The target is a response regulator transcription factor from Nitrospirota, possibly a single domain of the full protein.

Target sequence: MKAKKAAQTDKRVDRRSIRARSITEREAAVLRLVALGYENREIAEELGITVKTVGTHRFKIMNKLAFRNVADLIRYAIAMGIAPIEIE

Starting binder, a 90-residue minibinder: MTLREKARSSFYALVRLTIRFHEVVRNGRRIPRSALEEVERAYATFKRDIRTYGAVGDKSYAADATEFGDAYFIAAKEAYAASQKFPPNN

Modelled complex:
């Protein structure tokens, strides 16, 4: 079940593509937990990485979104189909 | 339940409603006013819970969580507005 079709490299998803193309799978995993309100320590524990590494990923995600607007981050997470904890 | 767990629980309630709103819009369906009122109550509960936690807990985390909860509420209101162009469900 968790068949996320991570898109292959897509060259021009036109007008909305900048956001879609710029994030790695590890960054997507961090983004999902950030969007769900996990603290950095909780994210580190869930992903088996250090808290410092989580901070680095959060910084890179914010930069790749090109804006520091949290609302844009949330819209991106929703559009990518990042489900929270199993909405039934 | 700890104050942090309570704030996380009310945050998730807001998140779940917001995601459901976007699913309704993706299916071309109108979101009723009563559902928006439910989101408004979930947001108010979250804002109370996170402020209560922030008074005695990690204030930096509480500020970040508040920003995320505000963003989810805005996203839910945007979905509601976008859905109003669809005809009422039968």
């Amino acid at each position: 079940m968790k068949a996320k079709k991570a898109a292959q490299t897509d060259k021009r998803v036109d007008r909305r593509s900048i956001r879609a193309r710029s994030i790695t799978e590890r960054e997507a995993a961090v983004l999902r937990l950030v969007a769900l309100g996990y603290e950095n320590r909780e994210i580190a524990e869930e992903l088996g990485i250090t808290v410092k590494t989580v901070g680095t990923h959060r910084f890179k995600i914010m930069n790749k979104l090109a804006f520091r607007n949290v609302a844009d981050l949330i819209r991106y997470a929703i559009a990518m189909g990042i489900a929270p904890i199993e909405i039934e | 339940m700890t104050l942090r767990e309570k704030a996380r629980s009310s945050f998730y309630a807001l998140v779940r409603l917001t995601i459901r709103f976007h699913e309704v819009v993706r299916n071309g369906r109108r979101i009723p006013r009563s559902a928006l009122e439910e989101v408004e109550r979930a947001y108010a509960t979250f804002k109370r819970d996170i402020r209560t936690y922030g008074a005695v807990g990690d204030k930096s985390y509480a500020a970040d969580a508040t920003e995320f909860g505000d963003a989810y509420f805005i996203a839910a209101k945007e979905a509601y507005a976008a859905s109003q162009k669809f005809p009422p469900n039968n």

The target's site combines a hydrophobic patch on helices (Val34, Ala35, Leu36, Val70, Ala71, Ile74 and Ile78) with two loops. One offers Gly37, Tyr38 and Glu39, and the other Pro84, Ile85 and Ile87. Glu42 and Arg75 add charges. The binder meets this surface with helices 1 and 3.

Every structure and every effect on binding here is computed, not measured. Each design is made from and compared with the current lead, initially the starting binder, and its mutations carry forward only if it ranks higher.

## Design 1

Problem: Binder Thr18 grazes target Ile78, while binder Phe68 rests against target Val34, Ala35, Val70 and Ile74. What does T18W + F68L do?

Solution: It ranks lower, and no reliable binding arrangement emerges. Tryptophan may crowd the interface, or leucine may fit the patch poorly, but the effects cannot be separated.

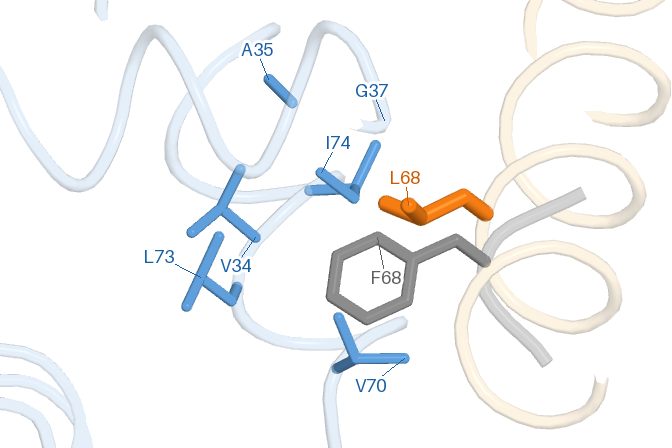
F68L near target Val34, Ala35, Val70 and Ile74, with the old side chain gray, the new one orange and target residues blue. Only one of the repeated predictions is pictured each time, with dashes for its possible hydrogen bonds; the text counts only contacts that most of the models share.

## Design 2

Problem: Binder Arg4 forms a salt bridge with target Glu39, and binder Arg16 has no lasting partner. How does R4D + R16F fare?

Solution: The pair is predicted to diminish binding, and the binder's placement becomes uncertain. Aspartate could repel Glu39, although Phe16 may also contribute.

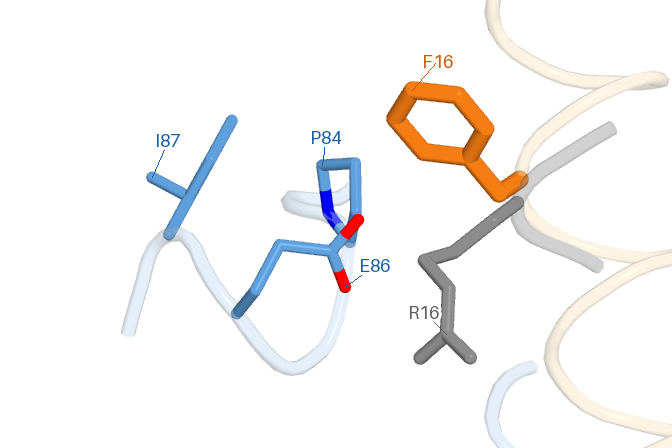
R16F with target Pro84, Glu86 and Ile87.

## Design 3

Problem: Binder Ala71, on helix 3, sits against target Val70 and Ala71, while binder Arg16 is unengaged. What follows from R16L + A71M?

Solution: Predicted affinity is far lower, with no dependable model of the complex. A plausible reason is that methionine needs more room than this close approach allows, though it is not tested alone.

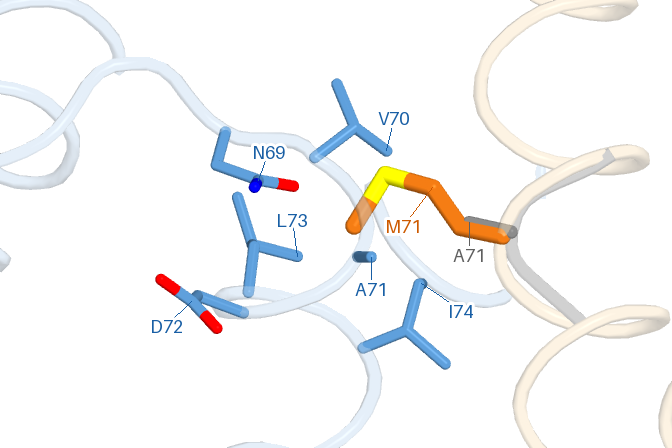
A71M, laid onto the earlier design's pose, near target Val70, Ala71 and Ile74.

## Design 4

Problem: Binder Phe11 covers target Leu36 and Gly37, and binder Glu78 pairs with target Arg75. What should we expect of F11L + E78A?

Solution: The predicted effect is strongly negative, and the binder finds no clear position. Shrinking a flat packing surface and removing a salt bridge could each be costly.

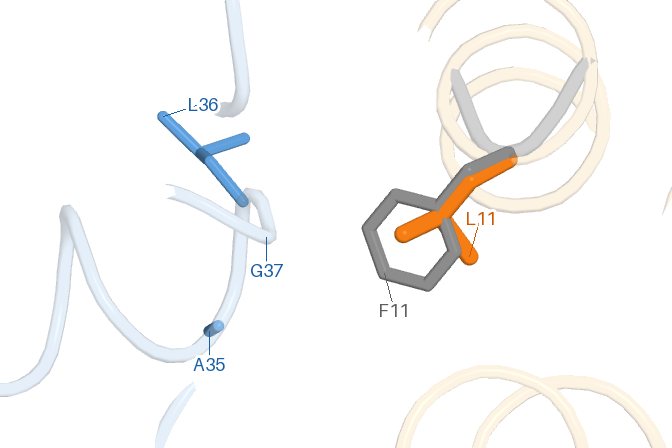
F11L, laid onto the earlier design's pose, beside target Ala35, Leu36 and Gly37.

## Design 5

Problem: On binder helix 1, Tyr12 touches target Leu36 and Val15 touches target Pro84. Where does Y12L + V15W rank?

Solution: Far lower, with no trustworthy contacts to inspect. Tryptophan may be too bulky for valine's place against the loop, though losing the tyrosine could also matter.

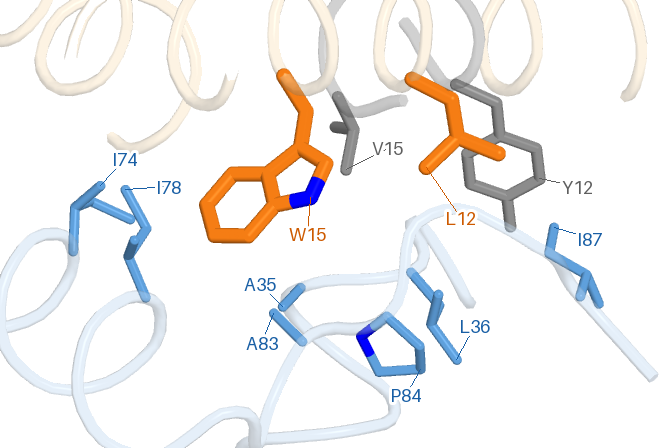
Y12L + V15W with target Leu36, Ile78, Pro84 and Ile87.

## Design 6

Problem: Binder Tyr72 hydrogen-bonds to the backbone of target Ala35 and lies against that residue and Ile74. What happens with Y72H?

Solution: This mutation alone is predicted to be severely damaging, leaving the docking unresolved. Histidine is shorter and more polar, so it probably cannot match tyrosine's combination of reach and hydrophobic packing.

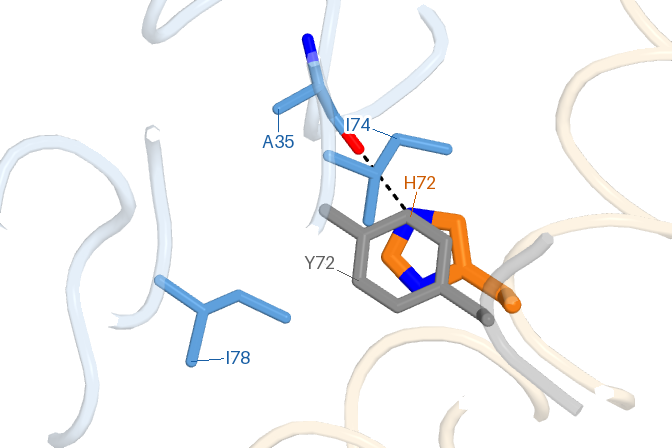
Y72H beside target Ala35, Ile74 and Ile78.

## Design 7

Problem: The ring of binder Phe68 spans target Val34, Ala35, Val70 and Ile74. What does F68V do alone?

Solution: It is predicted to be tolerated, ranking about level, and is not kept. Valine contacts only Ile74, so the ring appears dispensable despite its broad footprint. That casts some suspicion on T18W in design 1.

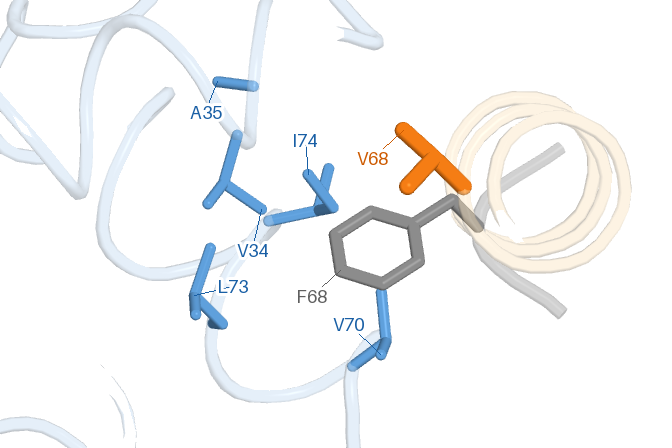
F68V among target Val34, Ala35, Val70 and Ile74.

## Design 8

Problem: Binder Arg4 pairs with target Glu39, and binder Phe11 lies over target Leu36 and Gly37. How does R4I + F11Y compare?

Solution: It ranks far lower, without a convincing bound arrangement. Isoleucine cannot form the salt bridge, and tyrosine may bury a hydroxyl without a partner. Either could be responsible.

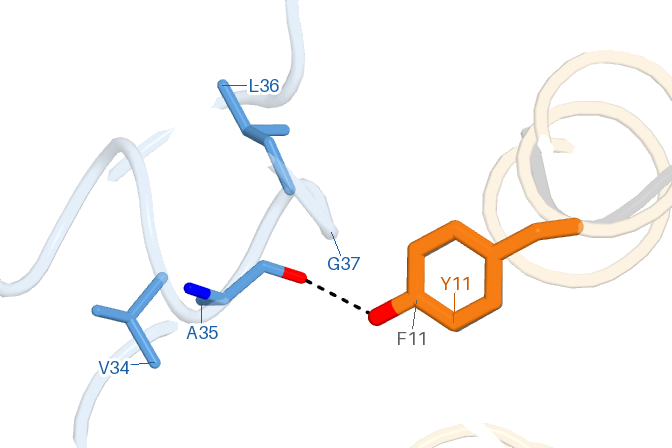
F11Y near target Ala35, Leu36 and Gly37.

## Design 9

Problem: Binder Tyr61, on helix 3, leans on target Glu39. What is the effect of Y61V?

Solution: Predicted affinity is essentially unchanged, and the current lead stays. Valine still touches Glu39, and binder Ile19 picks up target Ile82. The contact at position 61 seems not to need a ring.

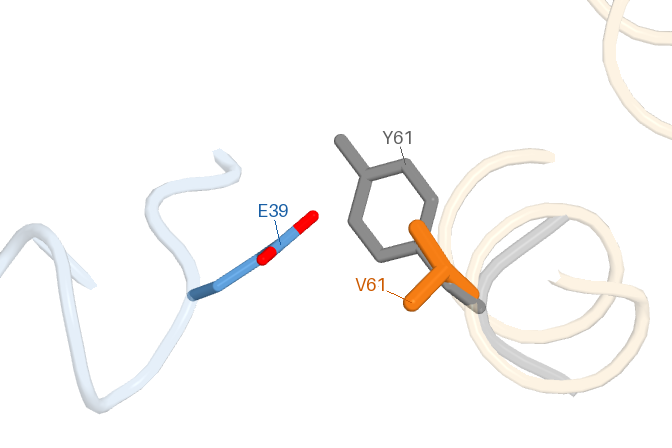
Y61V beside target Glu39, with the old binder laid onto the new pose.

## Design 10

Problem: Binder Ala65, on helix 3, makes no consistent contact with the target. What comes of A65L?

Solution: It is predicted to boost binding, and this design becomes the current lead. Leucine just reaches target Gly37, perhaps extending the buried surface, while binder Asp58 comes near the like-charged target Glu39. These contacts do not fully explain the gain.

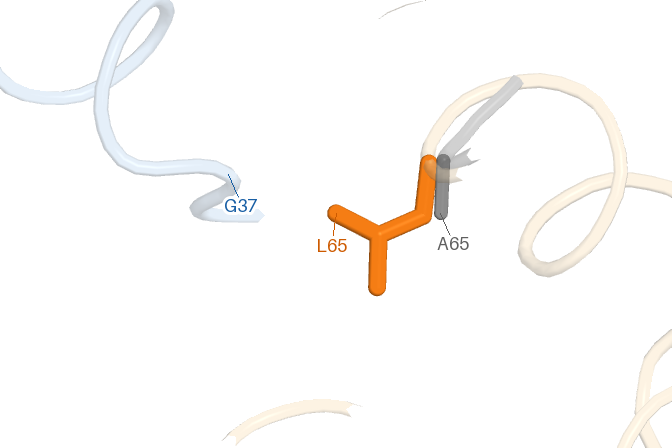
A65L beside target Gly37, with the old binder laid onto the new pose.

## Design 11

Problem: Binder Phe68 still covers its hydrophobic patch, and binder Tyr72, bonded to target Ala35, now touches target Ile74, Ile78 and Ile82 as well. What about F68V + Y72H?

Solution: The predicted effect is strongly negative. Val68 touches Ala35, and His72 keeps the backbone bond but packs only against Ile74. Given designs 6 and 7, histidine is the likely cause, suggesting that the bond is insufficient without tyrosine's packing.

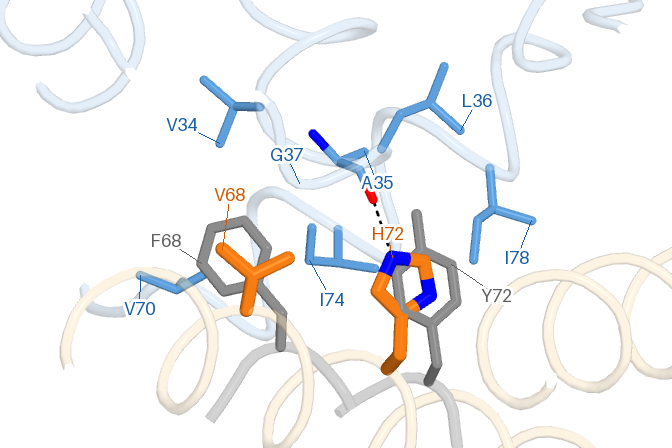
F68V + Y72H with target Ala35, Val70, Ile74 and Ile78.

## Design 12

Problem: Binder Tyr61 now bonds to the backbone of target Gly37 and touches Glu39, while binder Phe68 meets target Val34, Ala35, Val70 and Ile74. How does Y61K + F68E fare?

Solution: Predicted affinity is far lower, and the binder cannot be placed with confidence. Both positions accept valine, so the new charges are suspect, especially a glutamate that must shed water against hydrophobic residues.

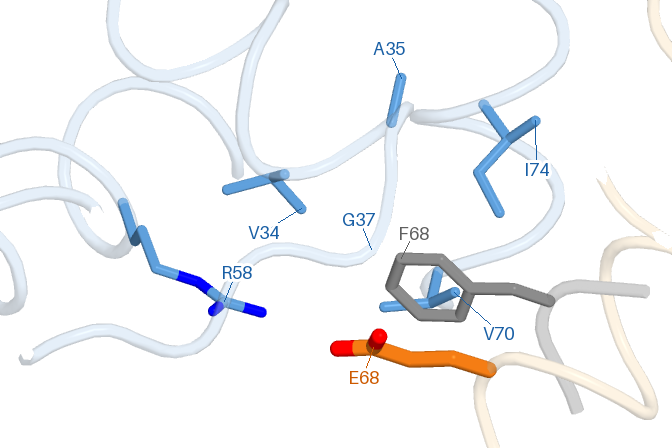
F68E among target Val34, Ala35, Val70 and Ile74.

## Design 13

Problem: In the current lead, binder Arg4 forms salt bridges with target Glu39 and Glu42, and binder Ile19 contacts target Ile82. What does R4K + I19V change?

Solution: The ranking stays about the same, so neither mutation is kept. Lysine retains the bridge to Glu39, and valine brushes Ile82. Preserving charge and hydrophobic character seems sufficient here.

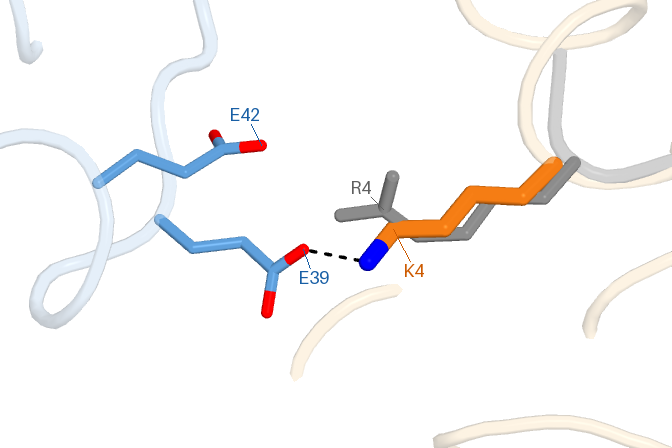
R4K with target Glu39 and Glu42.

## Design 14

Problem: Binder Asp64 has no regular partner, while binder Phe68, a helical turn away, covers target Val34, Ala35, Val70 and Ile74. Where does D64N + F68V rank?

Solution: Higher, making it the current lead. Asn64 bonds to the backbone of target Gly37 and rests on Glu39, while Val68 meets Gly37 and Ile74. The binder shifts: its Arg8 now bonds to the backbone of target Leu36 and Gly37, and its Ser60 to Glu39. It gives up the salt bridges from Arg4 to Glu39 and Arg8 to Glu42, along with Tyr61's bond to Gly37.

Since F68V alone is neutral in design 7, asparagine probably helps by replacing a negative charge near Glu39 with a hydrogen-bond donor, although valine may enable the shift.

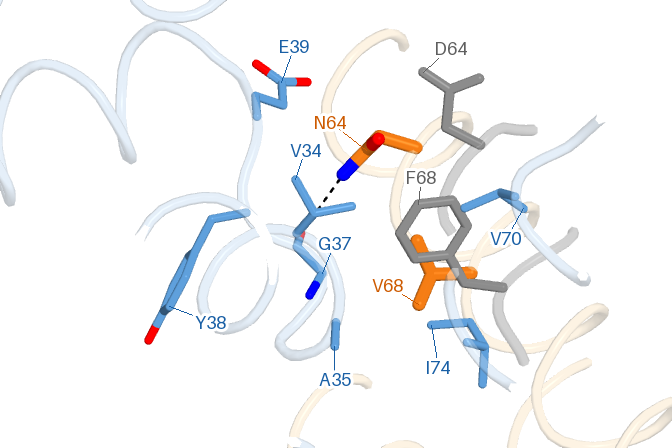
D64N + F68V with target Gly37, Glu39, Val70 and Ile74.

## Design 15

Problem: Binder His22 touches target Ile78, and Asp58, in a binder loop, sits near the like charge of target Glu39. What results from H22M + D58Y?

Solution: The pair is predicted to diminish binding. Met22 keeps the Ile78 contact, but Tyr58 finds no partner. Binder Ser60 loses its bond to Glu39 and binder Tyr61 leaves target Glu42, which may outweigh any relief from repulsion.

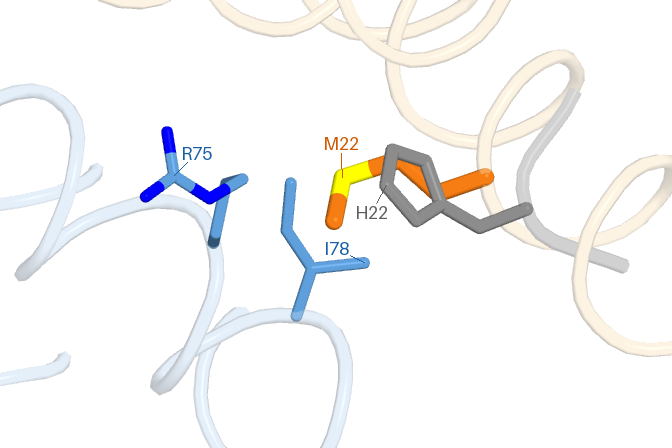
H22M near target Arg75 and Ile78.

## Design 16

Problem: Binder Arg8 bonds to the backbone of target Leu36 and Gly37 and lies along Tyr38, while binder Tyr12 touches target Ile87. What should R8Y + Y12G do?

Solution: It is predicted to be tolerated, without displacing the current lead. Tyr8 keeps the Leu36 bond and reaches Ile87, which Gly12 only skims. Binder Phe11 and Val15 also gain Ile87, and binder Ile19 gains target Ile85, so new packing may offset the losses.

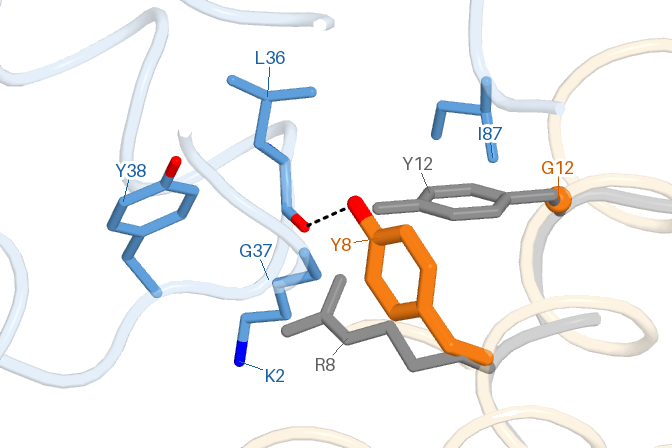
R8Y + Y12G with target Leu36, Gly37, Tyr38 and Ile87.

## Design 17

Problem: Binder His22 contacts target Ile78, and binder Asn64 bonds to target Gly37 while touching Glu39. How does H22V + N64L compare?

Solution: The predicted effect is negative. Val22 still meets Ile78, but Leu64 only grazes target Tyr38, Glu39 and Arg58. Binder Arg8 and Ser60 lose their loop hydrogen bonds as the earlier salt bridges return. This suggests that Asn64 supports the shifted arrangement, though H22V may share the cost.

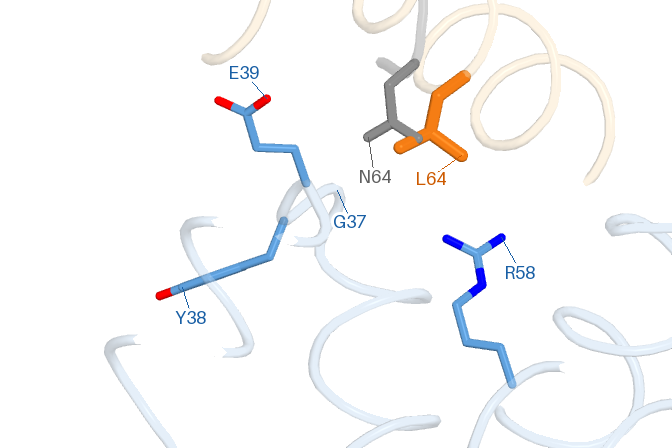
N64L near target Gly37, Tyr38, Glu39 and Arg58.

## Design 18

Problem: On binder helix 3, Ala75 scarcely reaches target Arg75 and Ile78, and Ala79 has no stable contact. What does A75I + A79Y do?

Solution: The pair is predicted to be advantageous and joins the current lead. Ile75 nestles against target Ala71, Ile74 and Arg75, while Tyr79 lightly touches Ile78. Binder Ala71 and Tyr72 give up some packing. Isoleucine filling spare space is the likelier explanation, but neither mutation is tested alone.

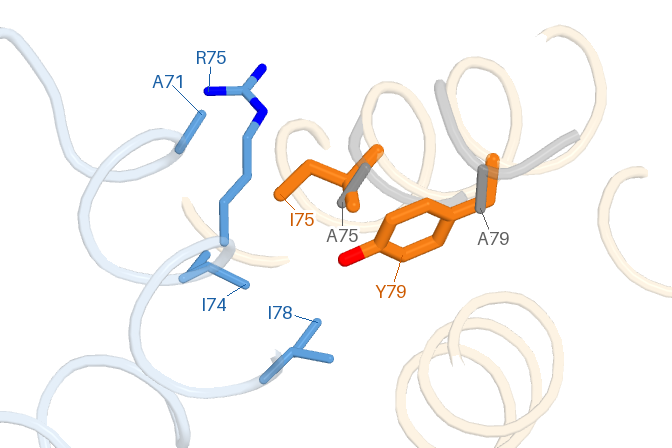
A75I + A79Y with target Ala71, Ile74, Arg75 and Ile78.

## Design 19

Problem: Binder Arg8 bonds to the backbone of target Leu36 and Gly37 and touches Tyr38, while binder Glu67 rests on target Val70. What follows from R8T + E67W?

Solution: Predicted affinity is far lower. Trp67 still touches Val70, but Thr8 loses contact, and binder Tyr12 loses a hydrogen bond to Tyr38. Threonine is probably too short to reach a backbone that arginine and tyrosine can both engage, though tryptophan may add a penalty.

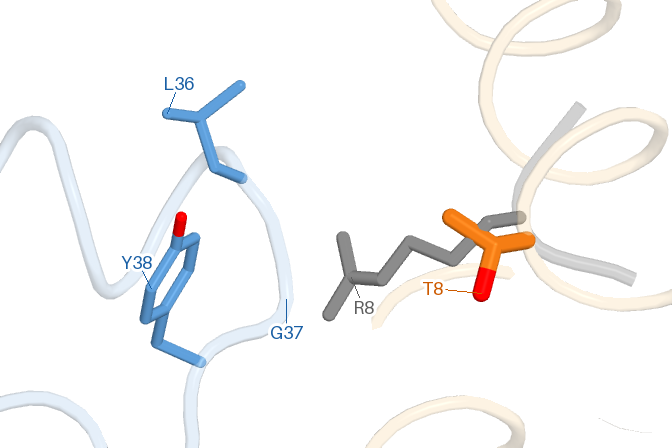
R8T beside target Leu36, Gly37 and Tyr38.

## What this target wants

The best design overall is design 18, which carries D64N + A65L + F68V + A75I + A79Y and ranks far higher than the start.

Its sequence: MTLREKARSSFYALVRLTIRFHEVVRNGRRIPRSALEEVERAYATFKRDIRTYGAVGDKSYAANLTEVGDAYFIIAKEYYAASQKFPPNN

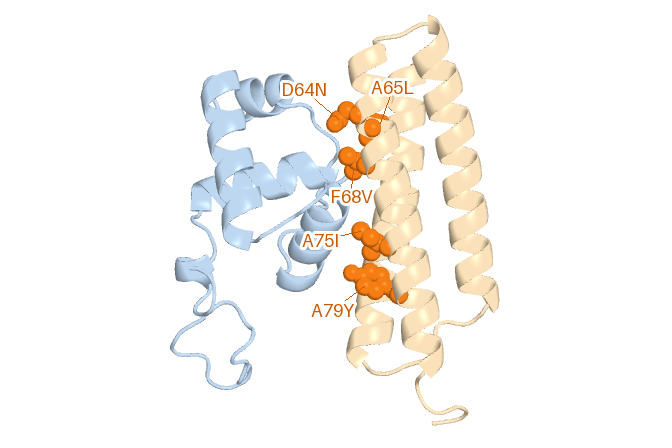
The whole final complex, with the target pale blue, the binder pale orange and side chains that differ from the start as orange spheres.

Along the target's Ala35 to Glu39 stretch, the predictions favor hydrogen-bond donors that reach the backbone: binder Tyr72, Asn64 and a long side chain such as arginine or tyrosine at position 8, supported by Ser60's bond to target Glu39. Around these they favor hydrophobic packing from binder Leu65 and Ile75, with valine sufficient at 68. The best design also retains Phe11, Val15, Ile19 and His22 against the target's hydrophobic surface, and Glu78 opposite target Arg75.

The clearest thing to avoid is histidine at binder position 72. Less certainly, because the mutations come in pairs, the predictions disfavor bulk at 15, 18 and 71, negative charge at 4, 64 and 68, leucine at 64, a short side chain at 8, and replacing Phe11 or His22. Overall, they favor a binder that hydrogen-bonds to the target's exposed backbone and covers the neighboring hydrophobic patch with side chains sized to fit.